The target is the antirepressor protein C-terminal domain-containing protein from Runella.

Target sequence: MKIKLKELLKDSYSMKETAELLGFKNRAMMFSFLRRYNIINGSLPAREFLIMEYFDVQNYKIRNRKGECFKAVPLIRVTQAGVKFIEDLHHLLTKDQYAPHFTQK

Starting antibody Fv, with heavy chain (HC) and light chain (LC) each numbered sequentially: VH: QVQLVQSGAEVKKPGSSVKVSCKASGGRIVFLLSIISWVRQAPGQGLEWMGGILPLEGKTNYAQKFQGRVTITADESTSTAYMELSSLRSEDTAVYYCARKIFGDNKYVWGQGTTVTVSS VL: DIQMTQSPSSVSTSVGDRVTITCRASQDIGNYLAWYQQKPGKAPKLLIYDANTLLSGVPSRFSGSGSGTDFTLTISTLQPEDFATYYCQQGYSLHRTFGGGTKVDIK

Folding the sequences together gives this model.
């Protein structure tokens, strides 16, 4: 499987690539899952998971016609360890009905 | 609602090791969905972060000062985290705290602290 | 490691006063700063995370501000239960250093 081998050699993955690898319907569904459990707050991973190197954040700079940066959009990259973390979290929480109680109020 | 209970006070000789336990209530699933940190406080001094663990992955990180002397582990079957500090010196005399943040909760819960006294 | 410099080291003050505590990081840490309160013989208690977000249940007289390198904890109208030691902590890097603390004492 050439695509799977190539992805195993990558240093990081986009959120879309990660969602596809892990069998989420799409990127939005994986974002919703991660936000539900406070792995991602808004558009950024919680700091703890950046420190643990499960994610990396790159700023995609949008420039005007003069080349001046007028906006930066954060892009979340998922490391190989981050893919495993999301997989383990997803398996734990979708297999065990006790997990939903952590997020209910 | 979730509690952290630490092991009792210890008196140690220089050069020895200490292993402090931190038992978390709430069961195995809640434990796996936690980040557990260790912080110490020498008498009359400030707070000093030592390191932490994510039990779900067994992922640890350590403060540079303690790298090589501290080992943080987790046992999911008992919902217990451990911090072991080796090659003890008198300056390691402190209260050692564990603290836990559960995924989906924005607050840390702290253990009661464990006093470790290192004296000849 | 990132050094966190807290000032003042202590302040003597009265109930009802406005108290301001500052924390300076040795490098840009964005907004990854927490404030803790600690009373003698007790574990620290988180008050504020992400520089300015109050933890649920923390009184609104506590507020945090700042970003980058300079941060401030403010107690708008000090209450008797607020006499304690306050610590900042950066959560930006792997080595999550604390400030040296600020003791808030009764005048």
């Amino acid at each position: 499987m050439k695509i799977k081998l190539k992805e195993l050699l990558k240093d990081s993955y986009s959120m879309k690539e990660t969602a596809e690898l892990l069998g989420f319907k799409n990127r939005a569904m994986m974002f919703s899952f991660l936000r539900r459990y406070n792995i991602i707050n808004g558009s950024l991973p919680a700091r703890e998971f950046l420190i643990m190197e499960y994610f990396d954040v790159q700023n995609y700079k949008i420039r005007n016609r003069k080349g001046e940066c007028f906006k930066a959009v954060p892009l979340i990259r998922v490391t190989q360890a981050g893919v495993k973390f999301i997989e383990d979290l997803h398996h734990l929480l979708t297999k065990d009905q006790y997990a939903p109680h952590f997020t209910q109020k | 609602q979730v509690q952290l209970v630490q092991s009792g006070a210890e008196v140690k000789k220089p050069g020895s090791s200490v292993k402090v336990s931190c038992k978390a209530s709430g069961g195995r699933i809640v434990f796996l969905l936690s980040i557990i940190s260790w912080v110490r406080q020498a008498p009359g001094q400030g707070l000093e972060w030592m390191g932490g663990i994510l039990p779900l992955e067994g992922k640890t990180n350590y403060a540079q000062k303690f790298q090589g002397r501290v080992t943080i582990t987790a046992d999911e079957s008992t919902s217990t985290a451990y911090m072991e500090l080796s090659s003890l010196r008198s300056e390691d005399t402190a209260v050692y705290y564990c603290a836990r943040k559960i995924f989906g909760d924005n607050k840390y819960v702290w253990g009661q602290g464990t006093t470790v006294t290192v004296s000849s | 490691d990132i050094q966190m410099t807290q000032s003042p080291s202590s302040v003597s003050t009265s109930v009802g006063d406005r108290v301001t505590i500052t924390c300076r990081a040795s490098q840009d840490i964005g907004n990854y700063l927490a404030w803790y309160q600690q009373k003698p013989g007790k574990a620290p208690k988180l008050l504020i995370y992400d520089a300015n977000t109050l933890l649920s249940g923390v009184p609104s007289r506590f507020s945090g501000s700042g970003s980058g390198t300079d941060f401030t904890l403010t107690i708008s109208t000090l209450q008797p239960e607020d006499f304690a030691t306050y610590y900042c902590q950066q959560g930006y890097s792997l080595h999550r250093t604390f400030g040296g603390g600020t003791k808030v004492d009764i005048k």

Every structure and effect described here comes from computational prediction, not measurement.

## Step 1

With HC Leu54→Tyr and LC Gly91→Ser, the modelled interaction gets weaker, so the starting design remains the incumbent. In CDR-H2, the leucine rests against target Met52, Tyr54 and Phe85. Tyrosine keeps only Met52, suggesting that its larger, polar-tipped ring fits this hydrophobic patch poorly. LC position 91 only grazes the target either way.

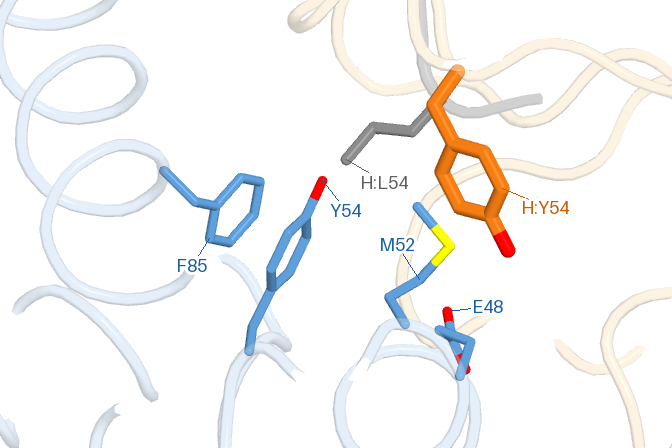
HC Leu54→Tyr, with the old side chain gray, the new one orange, and target Met52, Tyr54 and Phe85 blue. Only one of the repeated predictions is pictured each time, with dashes for its possible hydrogen bonds; a bond that most other predictions lack is treated as absent in the text.

## Step 2

HC Ile35→Leu plus LC Ser93→Tyr makes the modelled interaction much weaker. Both isomers at HC position 35 meet target Glu48 and Met52, while the new CDR-L3 tyrosine merely brushes target Ile51. The contacts do not explain so large a drop.

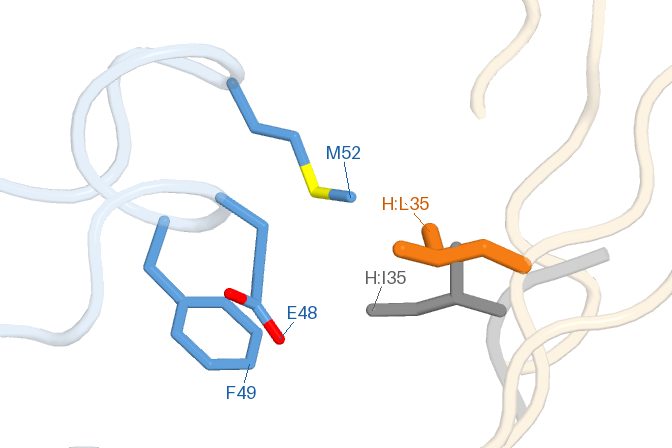
HC Ile35→Leu beside target Glu48, Phe49 and Met52.

## Step 3

Next come HC Glu57→Asp and LC Tyr32→Glu, and the modelled interaction weakens. The shorter aspartate hydrogen-bonds to target Tyr54 but gives up a salt bridge to Lys84 and packing against Phe85 and Asp88. The CDR-L1 glutamate adds a salt bridge to target Arg47, which apparently cannot cover the losses.

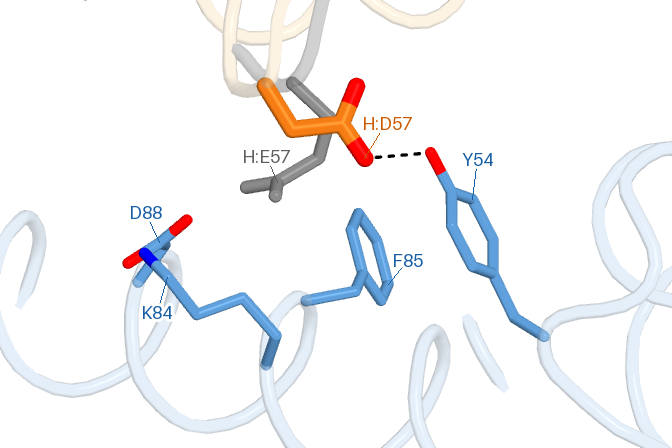
HC Glu57→Asp with target Tyr54, Lys84, Phe85 and Asp88.

## Step 4

With HC Lys59→Arg and HC Asn106→Leu, the modelled interaction gets stronger, and both edits join the incumbent. The lysine hardly reaches target Met52 and Tyr54, whereas arginine lies against both and hydrogen-bonds to the Met52 backbone. Its flat guanidinium group plausibly suits this mix of packing and bonding. HC position 106 has no lasting target contact before or after, but it may contribute indirectly: nearby HC Ile102 now meets target Phe102.

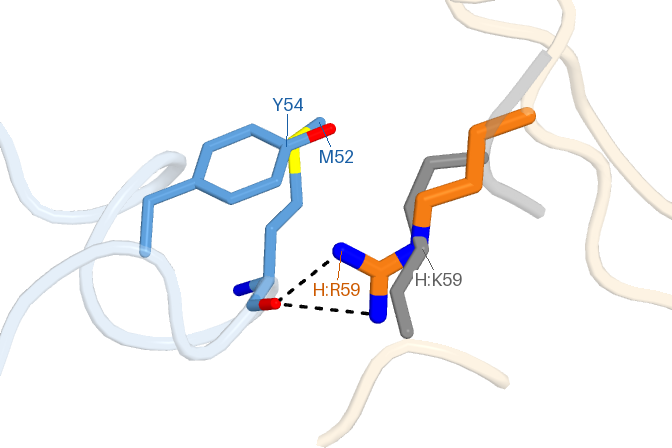
HC Lys59→Arg beside target Met52 and Tyr54.

## Step 5

Pairing HC Leu56→Trp with LC Gly91→Gln leaves the modelled interaction much weaker than the new incumbent's. Tryptophan retains leucine's partners, target Phe85, Asp88 and Leu89, but its bulk may displace its neighbours, since HC Leu54 loses target Tyr54. LC position 91 also loses the backbone hydrogen bond it makes to target Arg47 in the incumbent, so either edit could be responsible.

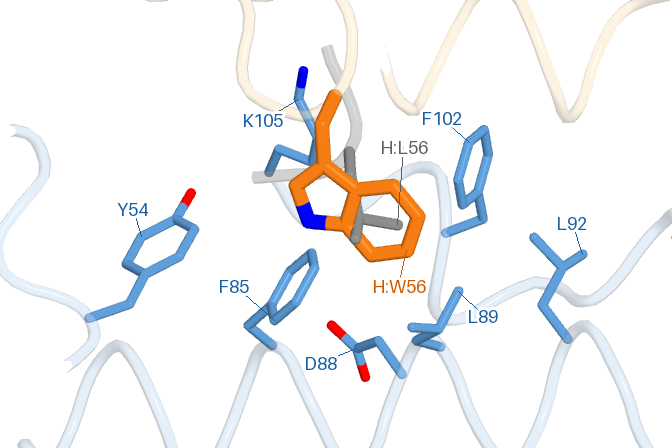
HC Leu56→Trp among target Phe85, Asp88, Leu89 and Leu92.

## Step 6

After HC Leu56→Tyr and HC Phe103→Leu, the modelled interaction is far weaker. The tyrosine trades hydrophobic contact with target Leu89 for a hydrogen bond to Asp88, and the bridge from HC Glu57 to target Lys84 breaks. In CDR-H3, phenylalanine spans target Ile39, Phe49 and Phe85. Leucine keeps Phe49 but otherwise moves to Glu48 and Met52, perhaps lacking the ring's reach.

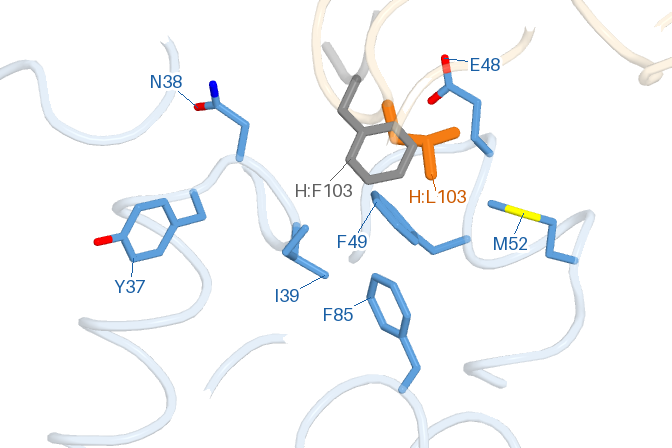
HC Phe103→Leu with target Ile39, Glu48, Phe49, Met52 and Phe85.

## Step 7

HC Glu57→Lys and HC Phe103→Gly together weaken the modelled interaction sharply. Lysine turns a like-charge encounter with target Asp88 into a salt bridge, while forfeiting the one to Lys84. Glycine has no side chain to set against target Ile39, Phe49 and Phe85. That lost packing is probably costly, and it obscures the effect of the charge reversal.

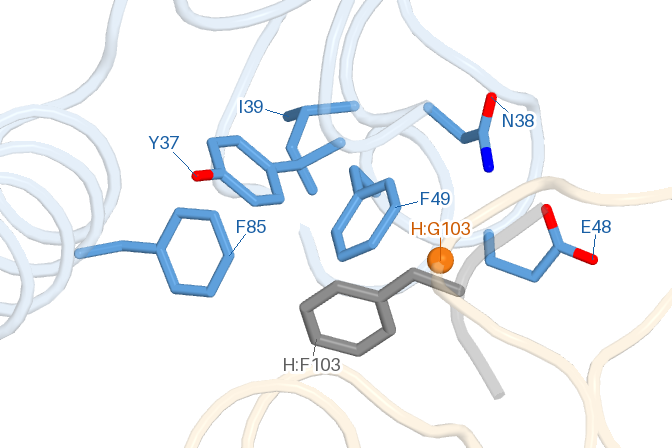
HC Phe103→Gly near target Tyr37, Asn38, Ile39, Phe49 and Phe85.

## Step 8

Combining HC Leu33→Ala with HC Glu57→Asp gives a weaker modelled interaction. The CDR-H1 alanine still meets target Phe102 but no longer reaches Leu93. As in step 3, aspartate exchanges the bridge to target Lys84 and the adjacent packing for a hydrogen bond to Tyr54. Both side chains may simply be too short.

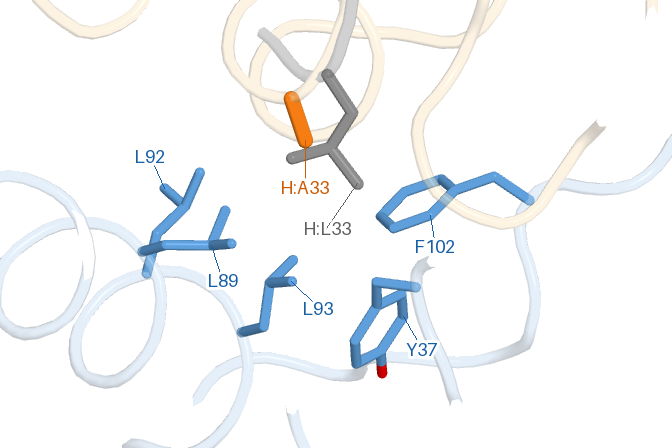
HC Leu33→Ala with target Leu92, Leu93 and Phe102.

## Step 9

With HC Leu33→Ile and HC Leu56→Tyr, the modelled interaction gets much weaker. HC position 33 switches from target Leu93 and Phe102 to Phe85 and Leu89. The tyrosine behaves as in step 6, bonding to target Asp88 and leaving Leu89, and the bridge to Lys84 disappears again. The repetition suggests that tyrosine here disturbs how CDR-H2 sits.

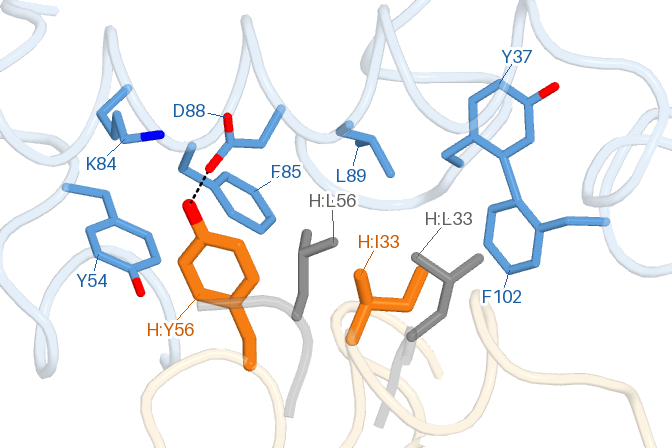
HC Leu56→Tyr and HC Leu33→Ile with target Lys84, Phe85, Asp88, Leu89 and Phe102.

## Step 10

HC Leu56→Val alongside HC Asp105→Glu yields a far weaker modelled interaction. Valine holds target Phe85 but loses Asp88 and Leu89, while HC Leu54 and HC Phe103 both come off that same Phe85. Neither acid at HC position 105 engages the target consistently, making the shortened valine the likelier cause.

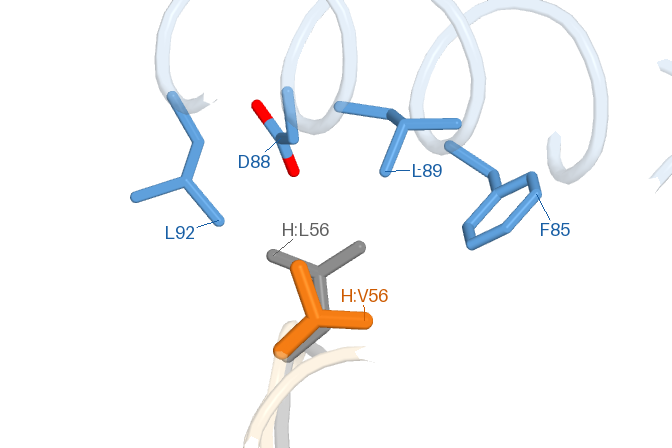
HC Leu56→Val beside target Phe85, Asp88 and Leu89.

## Step 11

The edits are HC Leu54→Val and LC Tyr92→Asp, and the modelled interaction becomes much weaker. Valine touches target Met52 in place of the Tyr54 and Phe85 rings. The CDR-L3 aspartate rests against target Arg47 without the former backbone hydrogen bond, and brings negative charge close to target Glu48. Lost packing and repulsion could both contribute.

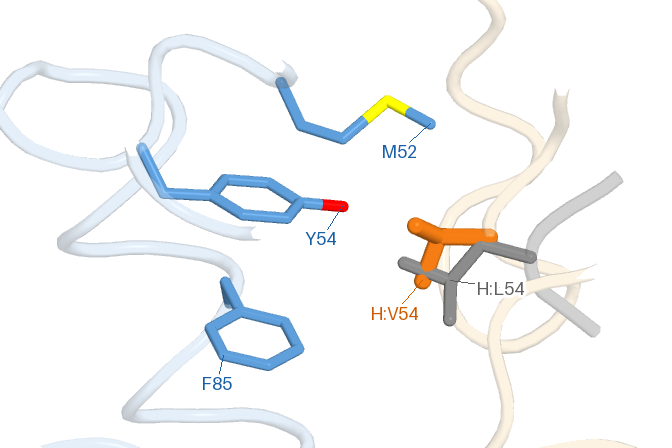
HC Leu54→Val with target Met52, Tyr54 and Phe85.

## Step 12

HC Ile35→Val with LC Leu94→Phe weakens the modelled interaction. One carbon smaller, valine loses target Glu48 and only skims Met52. Phenylalanine covers the same target residues as leucine, Ile51 and Met52, so its added bulk seems to offer no compensation.

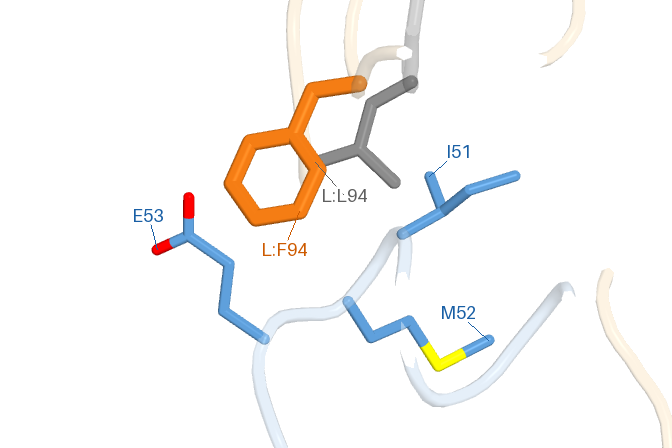
LC Leu94→Phe beside target Ile51, Met52 and Glu53.

## Step 13

Under HC Leu32→Pro and HC Phe103→Met, the modelled interaction gets far weaker. Flexible methionine preserves contact with target Phe49 and Phe85 but misses Ile39, as leucine and glycine do. Proline stays on target Leu92, yet HC Ile29 slips off it, possibly because proline constrains the CDR-H1 backbone.

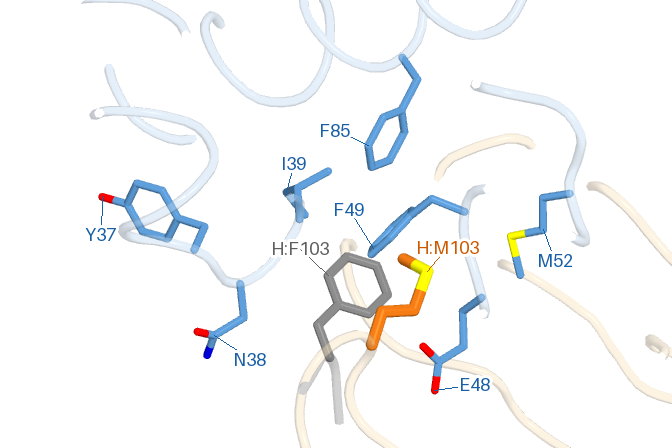
HC Phe103→Met among target Ile39, Phe49 and Phe85.

## Step 14

HC Ile29→Val plus HC Val30→Leu makes the modelled interaction stronger, and this design becomes the incumbent. The local contacts do not show why: valine keeps target Leu92 but drops Asp96 and Ala99, and HC position 30 has no stable partner either way. Elsewhere, HC Gly104 gains a backbone hydrogen bond to target Asn38, HC Leu106 settles against that residue, and HC Leu54 regains target Met52. A shift in the overall fit may be the benefit, although some contacts go, including that of HC Phe103 with target Phe85.

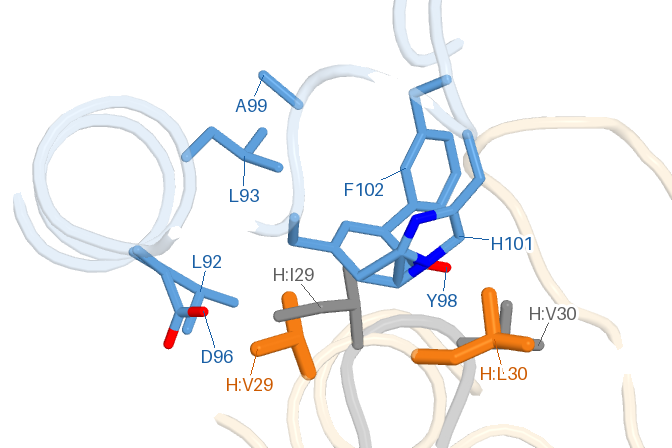
HC Ile29→Val and HC Val30→Leu near target Leu92, Asp96 and Ala99.

## Step 15

Against this incumbent, HC Leu54→Ile and HC Arg59→Val give a weaker modelled interaction. Like tyrosine and valine at HC position 54, isoleucine contacts target Met52 but neither Tyr54 nor Phe85, suggesting that leucine's shape matters beyond its hydrophobicity. At HC position 59, valine loses arginine's contact with target Met52. Several CDR-H3 contacts with target Asn38 also vanish.

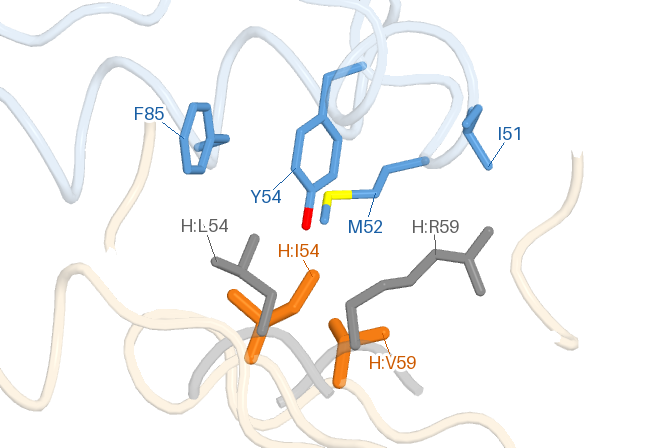
HC Leu54→Ile and HC Arg59→Val with target Met52, Tyr54 and Phe85.

## Step 16

With LC Tyr32→Leu and LC Ser93→Thr, the modelled interaction gets weaker. Leucine still lies against target Arg47, and threonine, like serine, only grazes Ile51. An aromatic ring may partner the arginine better, which would also fit step 3. The visible losses are more distant, however, including the contact of HC Leu54 with target Phe85.

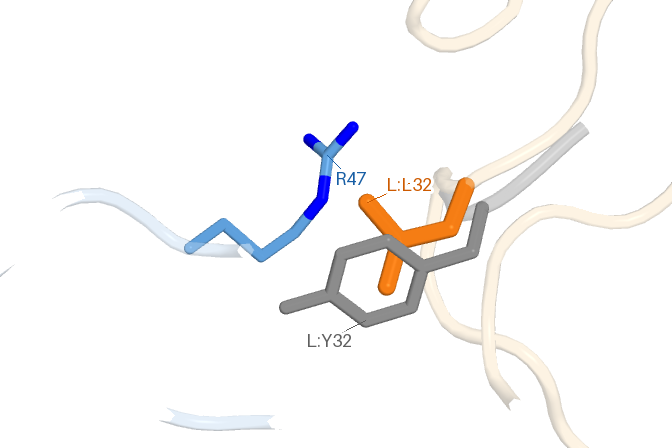
LC Tyr32→Leu beside target Arg47, with the old binder superimposed on the new pose.

## The final design and what the target wants

The best design is the incumbent from step 14, carrying HC Ile29→Val, HC Val30→Leu, HC Lys59→Arg and HC Asn106→Leu. Its modelled interaction is much stronger than the starting design's, and its interface is predicted with confidence.

Final sequence: VH: QVQLVQSGAEVKKPGSSVKVSCKASGGRVLFLLSIISWVRQAPGQGLEWMGGILPLEGRTNYAQKFQGRVTITADESTSTAYMELSSLRSEDTAVYYCARKIFGDLKYVWGQGTTVTVSS VL: DIQMTQSPSSVSTSVGDRVTITCRASQDIGNYLAWYQQKPGKAPKLLIYDANTLLSGVPSRFSGSGSGTDFTLTISTLQPEDFATYYCQQGYSLHRTFGGGTKVDIK

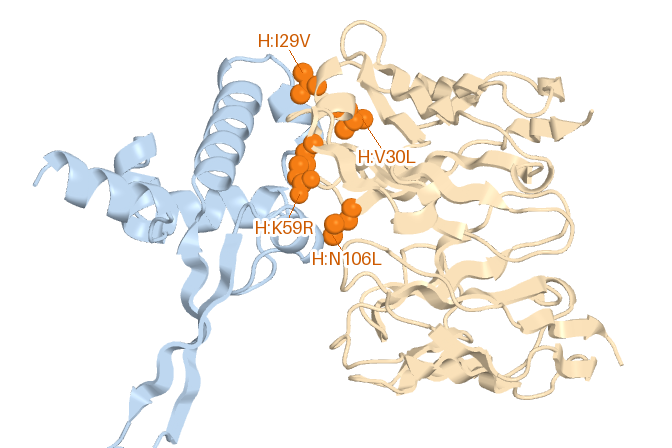
The final complex, with the target pale blue, the binder pale orange, and side chains that differ from the start as orange spheres.

Because the edits come in pairs, preferences at single positions are inferences. The predictions favor closely fitted hydrophobic side chains on the target's helices: HC Leu54 on target Met52, Tyr54 and Phe85, HC Leu56 on target Phe85 and Leu89, and the HC Phe103 ring on target Ile39 and Phe49. Around these, aliphatic HC Val29, Leu32 and Leu33 cover target Leu92 and Leu93, HC Ile35 meets target Glu48 and Met52, and LC Leu94 meets target Ile51.

Among polar residues, they favor the reach of HC Glu57 to target Lys84 and of HC Arg59 to target Met52, with LC Tyr32 and Tyr92 against target Arg47. The final model also has salt bridges from HC Arg28 to target Asp96 and from HC Lys101 to target Glu48, neither tested by an edit. Target Asn38 receives CDR-H3 backbone hydrogen bonds and packing from HC Leu106.

The predictions disfavor resizing or rebranching the CDR-H2 leucines or HC Ile35, removing the HC Phe103 ring, shortening HC Glu57, and placing an acid near target Glu48. Designs that gain a hydrogen bond or salt bridge while giving up core packing generally have weaker modelled interactions.